Substitutions in an antibody Fv against a nucleotidyltransferase

The target is a nucleotidyltransferase: MRASEILAANRQRVLGIVEAHGARNVRVFGSVLRGADKEGSDVDLLVDMPAGTSLFDIAGLQLELQDALGIKVDLCTEGELHLLLKDEILAEARPL

The starting Fv, with its heavy (H:) and light (L:) chains each numbered sequentially: VH: QVQLQQSGPRLVRPSQTLSLTCAISGDSISNLRAGWSWIRQSPSRGLEWLGRTFYVNGWYDDYAVSVKSRITVNPDTSRNQFTLQLNSVTPEDTALYYCARSTVPTASGNQGFDYWGQGTLVTVSS VL: QSALTQPASVSGSPGQSITISCTGTSSDIGGFNYVSWYQQHPDKAPKVLLYEVSKRASGVSSRFSGSKSGNTASLTISGLQAEDQADYHCSSYTSNSPYVFGGGTKLTVL

In silico complex, binder last:
């Protein structure tokens, strides 16, 4: 099953997990957004986390999303993207 | 079964460095779901979390504000252990020190400290 | 000066139920479901009883239960036994500080 199909089938579950971690504004980017995803592709997600969130907390959310979807999830925040100089990802990302 | 075994000196002079080691068996220090913490306990302050090290795509540390300027927690992957270094100790650092494992915050994870070392009473005195 | 407030002591007789409270703020207990409880016998390391408010750790008796309401978490011990005499600590995960603990509660079994 393609990553985009798995994400679509689990949209409400993903939103629930994100909310339970205090995150919000879940967005999709990368190959799933562009329709270029294949079986085995990662899911690229962008979220807003509460102030003071540690990398340990972000790792917890990422691992729970991977457990729920059964596929690799690359989870990013806006601060993380700015540090990586990937402003184009911020411009392209779209709401789940 | 995960076990945490502590070692290190029990008496440290003021201004010196307190150093403790925690050896891990039954788990890997590189476990992606685990954080490796030091916690201390004193009659006046109760339990106090000091810091942790953990592996994601590299090694990261978090430290309590109260000790951040003096603390280092180091992983040793070759020996499957981690250490505490607390510099410039004073008598206020006298406490029972524990190492402990926690897991990342997931619905299936155990977000508490599920395994603890046996404890090391460290006295800071002249 | 613990971040979380627990009563200093509680007591009960064998067979009774007792409840230990742990009060924090909206930034910890009120904002997260990551409350843990630890039992500590004299000269022993703490042992996790509950995590995620109400989930029992492996091997922990169903006599131990947990709940929360607003900014207060509660540990309830039913069918009190002599071996339950110990110190009990609560903790919470928080976005402002990764771990905060209560001051501890000494349980005396009469």
């Amino acid at each position: 099953m393609r990553a985009s199909e798995i994400l679509a089938a689990n949209r409400q579950r993903v939103l629930g997990i994100v909310e339970a971690h205090g995150a919000r504004n879940v967005r999709v980017f990368g190959s799933v957004l562009r329709g270029a995803d294949k079986e085995g592709s990662d899911v690229d997600l962008l979220v807003d986390m509460p102030a003071g969130t540690s990398l340990f907390d972000i790792a917890g959310l990422q691992l729970e999303l991977q457990d729920a979807l059964g596929i690799k999830v690359d989870l990013c925040t806006e601060g993380e993207l700015h540090l990586l100089l990937k402003d184009e990802i911020l411009a392209e990302a779209r709401p789940l | 079964q995960v076990q945490l075994q502590q070692s290190g000196p029990r008496l440290v002079r003021p201004s010196q460095t307190l150093s403790l080691t925690c050896a891990i068996s039954g788990d890997s220090i590189s476990n992606l779901r685990a954080g490796w913490s030091w916690i201390r306990q004193s009659p006046s302050r109760g339990l106090e979390w000091l810091g942790r090290t953990f592996y994601v795509n590299g090694w990261y540390d978090d430290y309590a504000v109260s000790v951040k300027s003096r603390i280092t927690v180091n992983p040793d992957t070759s020996r499957n252990q981690f250490t505490l270094q607390l510099n410039s100790v004073t008598p206020e650092d006298t406490a029972l020190y524990y190492c402990a494992r926690s897991t990342v915050p997931t619905a299936s994870g155990n977000q508490g400290f599920d395994y603890w070392g046996q404890g090391t009473l460290v006295t800071v005195s002249s | 000066q613990s971040a979380l407030t627990q009563p200093a002591s509680v007591s009960g007789s064998p067979g009774q139920s007792i409840t230990i409270s742990c009060t924090g703020t909206s930034s910890d207990i009120g904002g997260f479901n990551y409350v843990s409880w630890y039992q500590q016998h004299p000269d022993k390391a703490p042992k996790v009883l509950l995590y995620e408010v109400s989930k029992r750790a492996s091997g922990v008796s169903s006599r131990f239960s947990g709940s929360k309401s607003g900014n207060t978490a509660s540990l309830t011990i039913s069918g009190l036994q002599a071996e339950d005499q110990a110190d009990y600590h609560c903790s919470s995960y928080t976005s402002n500080s990764p771990y905060v603990f209560g001051g501890g509660t000494k349980l005396t079994v009469l």

All structures and binding effects described here come from computation, not from measurement.

Trial 1. What happens with H:R33→Y in CDR-H1 and H:V104→I in CDR-H3? Result: The variant is far inferior by the score, and the starting design remains the incumbent. H:R33 lies against target L63 and forms a salt bridge with target D67, while H:V104 rests on target F56 and G60. Tyrosine gives up the charge, and isoleucine may crowd the close approach to the helix that glycine allows. Both explanations are inferences, since the variant cannot be placed reliably.

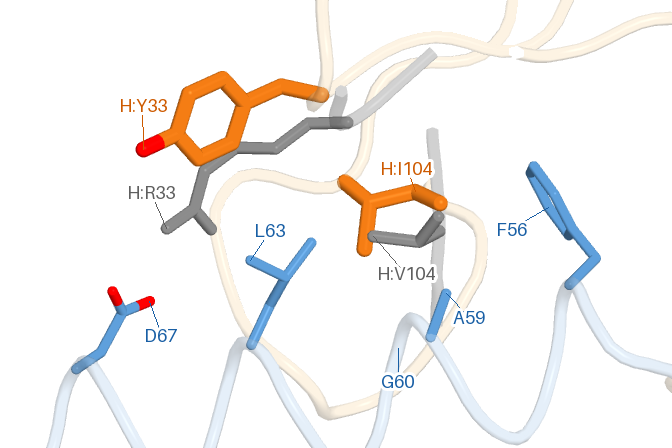
H:R33→Y and H:V104→I overlaid on the earlier pose, with old side chains gray, new ones orange, and target F56, G60, L63 and D67 blue. In every panel, a dashed line is a polar contact in that particular model; the text goes by what most predictions agree on, which may be fewer bonds.

Trial 2. How does the design respond to H:F54→W in CDR-H2 with L:N96→I in CDR-L3? Result: By the score, it is far inferior to the incumbent. H:F54 covers the hydrophobic pair L55 and F56 on the target, whereas L:N96 only grazes target A51. The variant has no dependable pose. Tryptophan may be too large where phenylalanine fits, though the light-chain substitution could also contribute.

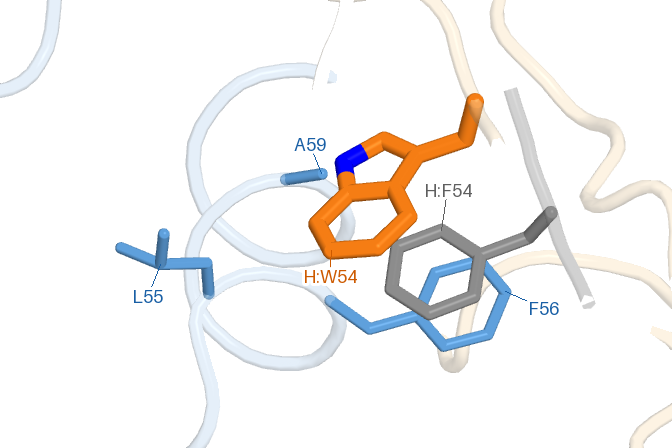
H:F54→W beside target L55, F56 and A59.

Trial 3. Suppose two neighbours in CDR-H3 change together, H:P105→Q and H:T106→S: what follows? Result: This pair is far inferior by the score and is dropped. In the incumbent, H:P105 meets target F56, D57 and G60, and H:T106 meets target G60 and E64. No trustworthy arrangement emerges afterward. Proline restricts the backbone and threonine has a methyl group that serine lacks, so the loop plausibly loses both shape and packing surface.

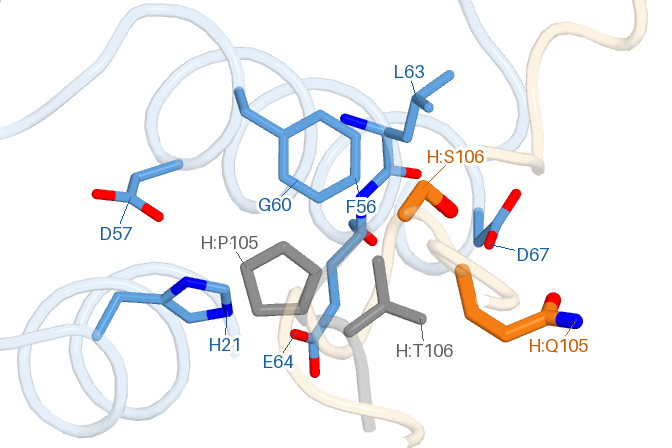
H:P105→Q and H:T106→S laid onto the earlier pose, near target F56, D57, G60 and E64.

Trial 4. What about H:R33→F in CDR-H1 together with H:F54→H in CDR-H2? Result: The variant is about level by the score, so the incumbent stays. The modelled antibody sits differently, however. H:F33 now leans on target R94 instead of L63 and D67, and H:H54 leaves target L55 and F56 to hydrogen-bond with the backbone of target P95. A tie in another pose does not show that these side chains suit the original site.

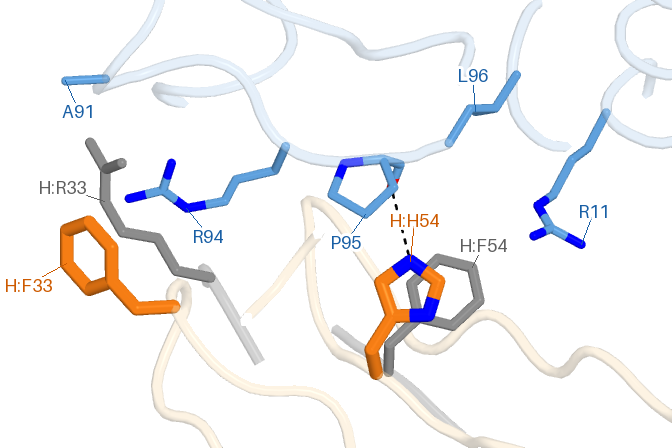
H:R33→F and H:F54→H near target R94 and P95, with the old binder laid onto the new pose.

Trial 5. What do two tryptophans do, H:R33→W in CDR-H1 and H:R52→W in CDR-H2? Result: They make a design far inferior by the score. Besides the H:R33 salt bridge to target D67, the incumbent has H:R52 hydrogen-bonding to target S54 and lying against target F56. Rigid, neutral rings probably cannot reproduce the reach and polar contacts of these arginines, but the variant's placement is too uncertain to tell which loss matters more.

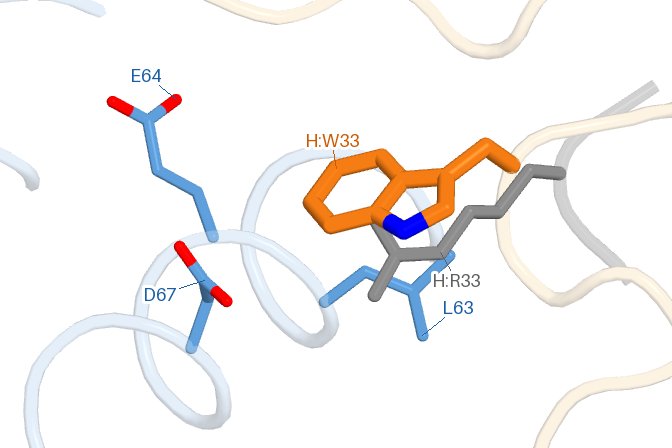
H:R33→W with target L63, E64 and D67.

Trial 6. How does H:R33→Y fare when its partner is L:Y99→L in CDR-L3? Result: It is inferior by the score, and the incumbent holds. L:Y99 makes only glancing contact with target F56, and the variant yields no reliable pose. Losing the charge opposite target D67 is again a reasonable suspect, although shrinking the light-chain tyrosine might also disturb the neighbouring loops.

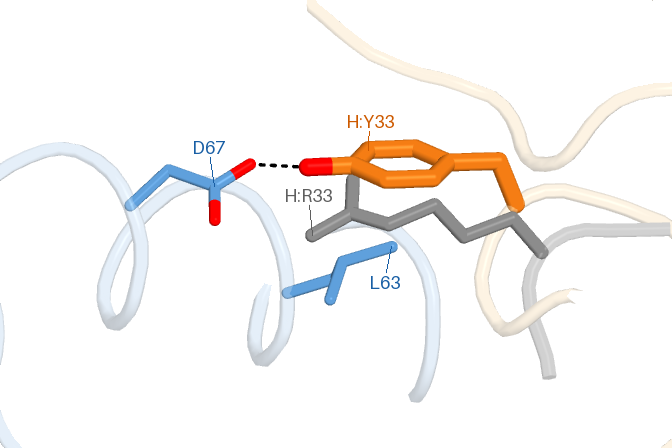
H:R33→Y next to target L63 and D67.

Trial 7. What is the effect of two more polar side chains, H:L32→E in CDR-H1 and H:Y60→Q in CDR-H2? Result: By the score, the variant is roughly equal to the incumbent and is not adopted. H:E32 brushes target L63 just as the leucine does. H:Y60 packs against target L55, which H:Q60 hardly reaches. These positions may be tolerant, or the two effects may offset each other.

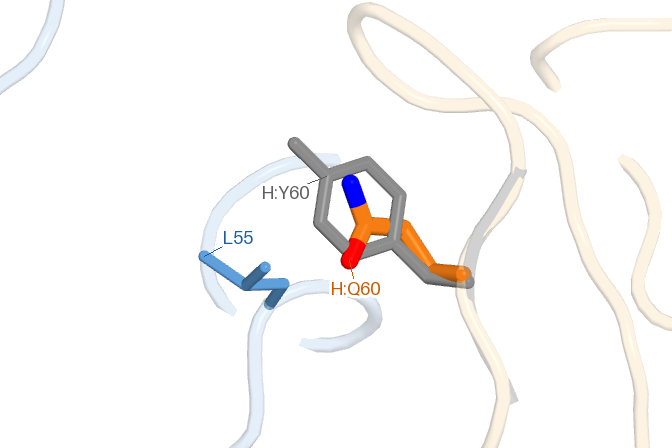
H:Y60→Q beside target L55.

Trial 8. Where do H:L32→I in CDR-H1 and H:Q111→R in CDR-H3 leave the design? Result: It is superior by the score and becomes the incumbent, with both substitutions carried forward. Where H:L32 only skims target L63, H:I32 packs against it, suggesting that isoleucine's branching better fits this hydrophobic spot. Neither H:Q111 nor H:R111 keeps a steady contact with the target. The visible gain is at H:I32, but an indirect contribution from the arginine cannot be excluded.

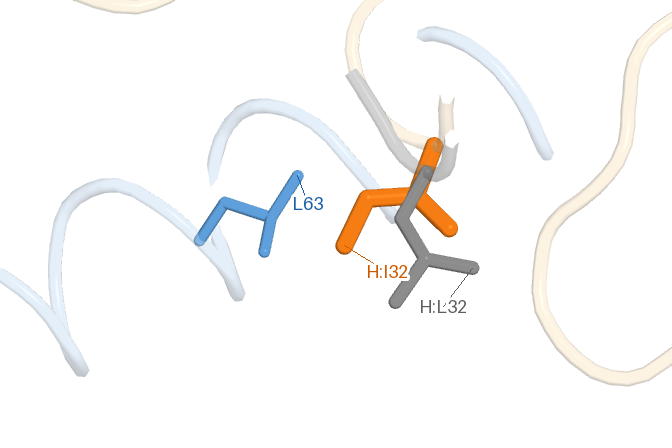
H:L32→I beside target L63.

Trial 9. What if H:Y60→Q returns, now with L:P98→I in CDR-L3? Result: The combination is superior by the score and takes over as incumbent. H:Q60 packs against target L55 as the tyrosine does, and neither L:P98 nor L:I98 consistently touches the target. The differences appear elsewhere: H:V104 gains target A59, L:Y93 gains target F56, and L:S97 hydrogen-bonds to the backbone of target S54, while H:R52 loses its hydrogen bond to that serine. Removing proline may let CDR-L3 settle differently, though neither substitution is tested alone.

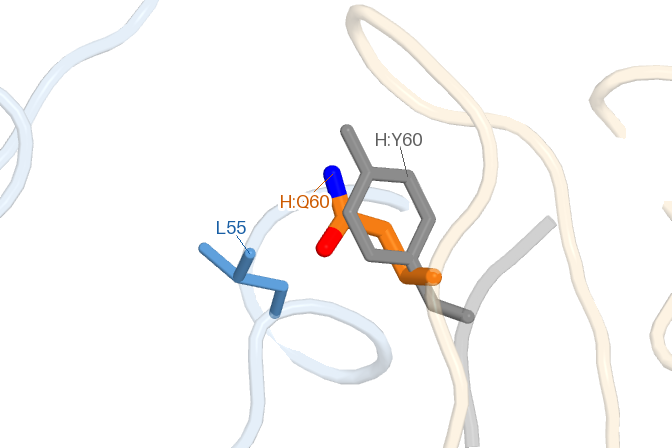
H:Y60→Q shown with target L55.

Trial 10. What comes of removing one arginine and adding another, with H:R52→S in CDR-H2 and H:S102→R in CDR-H3? Result: The exchange is far inferior by the score and is not kept. H:R52 still lies against target F56, which H:S102 touches lightly. With no credible pose for the variant, one can only infer that serine leaves a gap beside that ring, or that the new arginine crowds it.

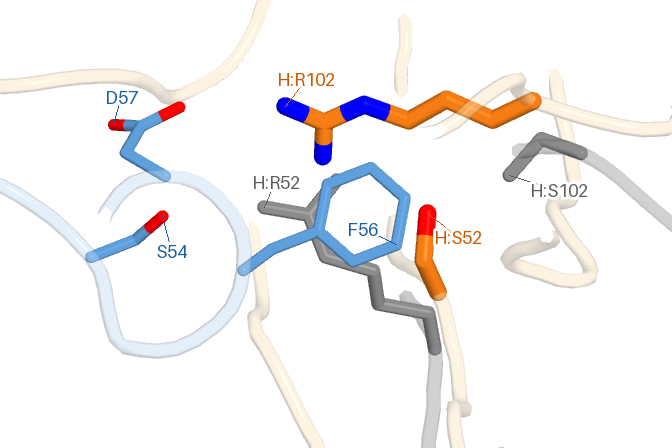
H:R52→S and H:S102→R around target S54, F56 and D57.

Trial 11. How do H:T103→P and H:A107→S, both in CDR-H3, compare with the incumbent? Result: By the score the variant is superior, and it becomes the new incumbent. H:S107 preserves alanine's backbone hydrogen bonds to target H21 and E64, and adds a side-chain bond to that glutamate, a natural partner for a small hydroxyl donor. H:P103 grazes target F56 just as threonine does. Proline may steady the loop, so the new hydrogen bond cannot take sole credit.

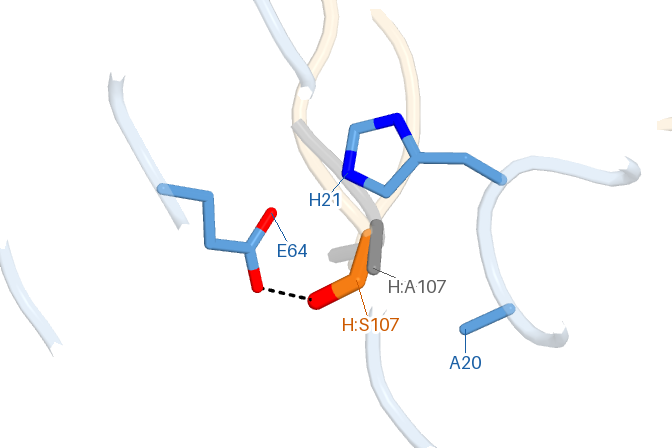
H:A107→S with target A20, H21 and E64.

Trial 12. What happens when CDR-L3 receives L:Y93→R and L:S97→T? Result: The design is far inferior by the score, and the incumbent stands. L:Y93 rests on target F56 and D57 and hydrogen-bonds to the latter; L:S97 bonds to target D57 and the backbone of target S54. Arginine might seem a good match for aspartate, yet the variant has no well-defined placement. Losing the aromatic face, or forcing threonine's methyl into this network, may be responsible.

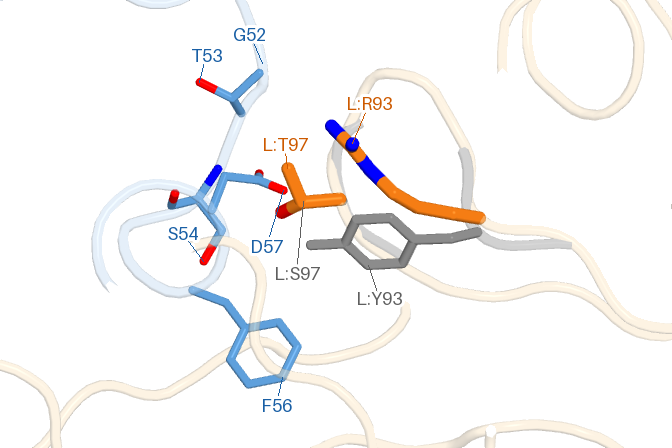
L:Y93→R and L:S97→T superimposed on the earlier pose, near target S54, F56 and D57.

Trial 13. What do longer side chains in CDR-H3, H:P105→M and H:S107→R, bring about? Result: The outcome is far inferior by the score. The incumbent's H:P105 sits on target F56, and H:S107 bonds to target H21 and E64. The variant cannot be positioned with confidence. Methionine probably relaxes the loop, and arginine may be too bulky so near the helix, despite the acidic residue there.

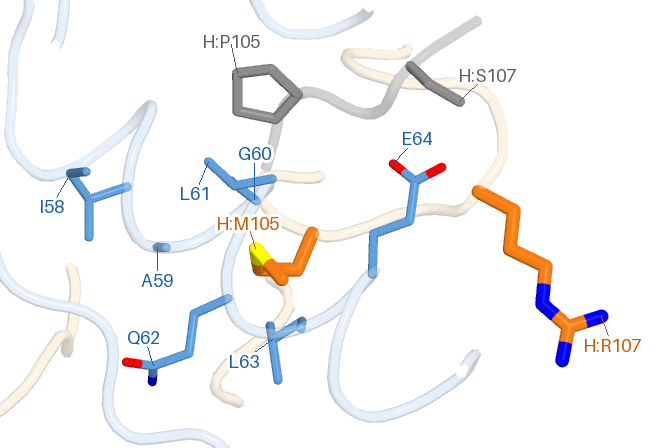
H:P105→M and H:S107→R laid onto the earlier pose, along target G60, L63 and E64.

Trial 14. How does H:R33→Y do alongside H:N57→S in CDR-H2? Result: Against the incumbent, it is far inferior by the score. H:N57 has only faint contacts with target Q62, L75 and E80, and the variant's contacts are uncertain. All three variants carrying H:R33→Y fall behind, which points toward the salt bridge with target D67 without isolating it.

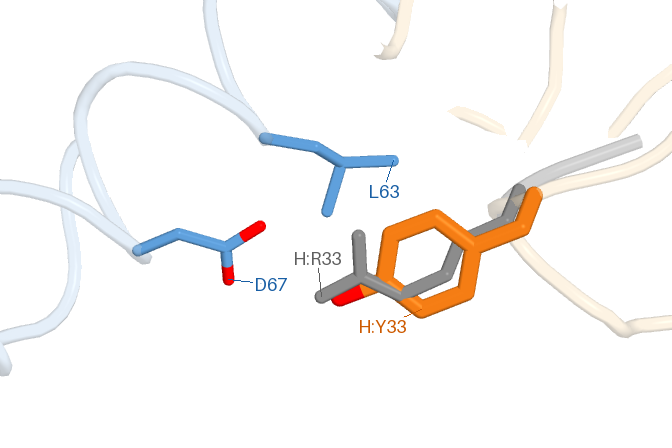
H:R33→Y overlaid on the earlier pose beside target L63 and D67.

Trial 15. What follows from H:R33→F in CDR-H1 with H:P105→D in CDR-H3? Result: The variant is far inferior by the score, leaving the incumbent unchanged. No convincing pose is found. Phenylalanine cannot replace arginine's salt bridge to target D67, and aspartate swaps the proline ring on target F56 for a charge that target D57 may repel. Since H:R33→F also appears in the tie of trial 4, its effect may depend on partner and pose.

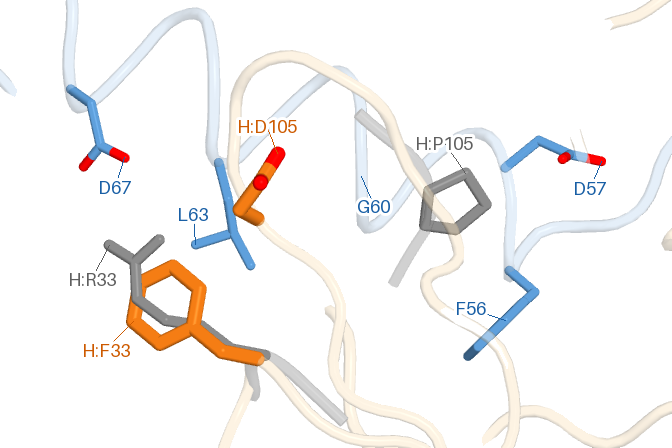
H:R33→F and H:P105→D laid onto the earlier pose, with target F56, D57, L63 and D67.

The best design overall comes from trial 11 and carries H:L32→I, H:Y60→Q, H:T103→P, H:A107→S, H:Q111→R and L:P98→I. It is far superior to the start by the score, and its interface is predicted with moderate confidence.

Its sequence is: VH: QVQLQQSGPRLVRPSQTLSLTCAISGDSISNIRAGWSWIRQSPSRGLEWLGRTFYVNGWQDDYAVSVKSRITVNPDTSRNQFTLQLNSVTPEDTALYYCARSPVPTSSGNRGFDYWGQGTLVTVSS VL: QSALTQPASVSGSPGQSITISCTGTSSDIGGFNYVSWYQQHPDKAPKVLLYEVSKRASGVSSRFSGSKSGNTASLTISGLQAEDQADYHCSSYTSNSIYVFGGGTKLTVL

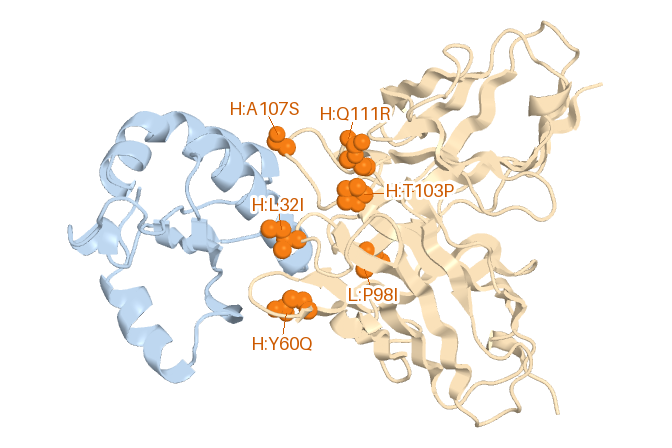
The whole final complex, with the target pale blue, the binder pale orange, and side chains that differ from the start as orange spheres.

What does this target want from a binder? The predictions favor close packing around target F56, supplied by H:R52, H:F54, H:V104, H:P105 and L:Y93. Nearby, H:F54, H:V56 and H:Q60 cover target L55, while the branched H:I32 and the long side chain of H:R33 cover target L63.

They also favor a partner for each of three acidic residues: positively charged H:R33 for target D67, the small hydroxyl of H:S107 for target E64, and the hydroxyls of L:Y93 and L:S97 for target D57. Target S54 takes hydrogen bonds from L:S97 and the framework residue H:D62.

Because the substitutions come in pairs, the cautions are inferences. For this site, the predictions argue against aromatic replacements for H:R33, against giving up H:R52, H:P105 or L:Y93, and against extra bulk at H:F54, H:S102, H:V104, H:S107 or L:S97.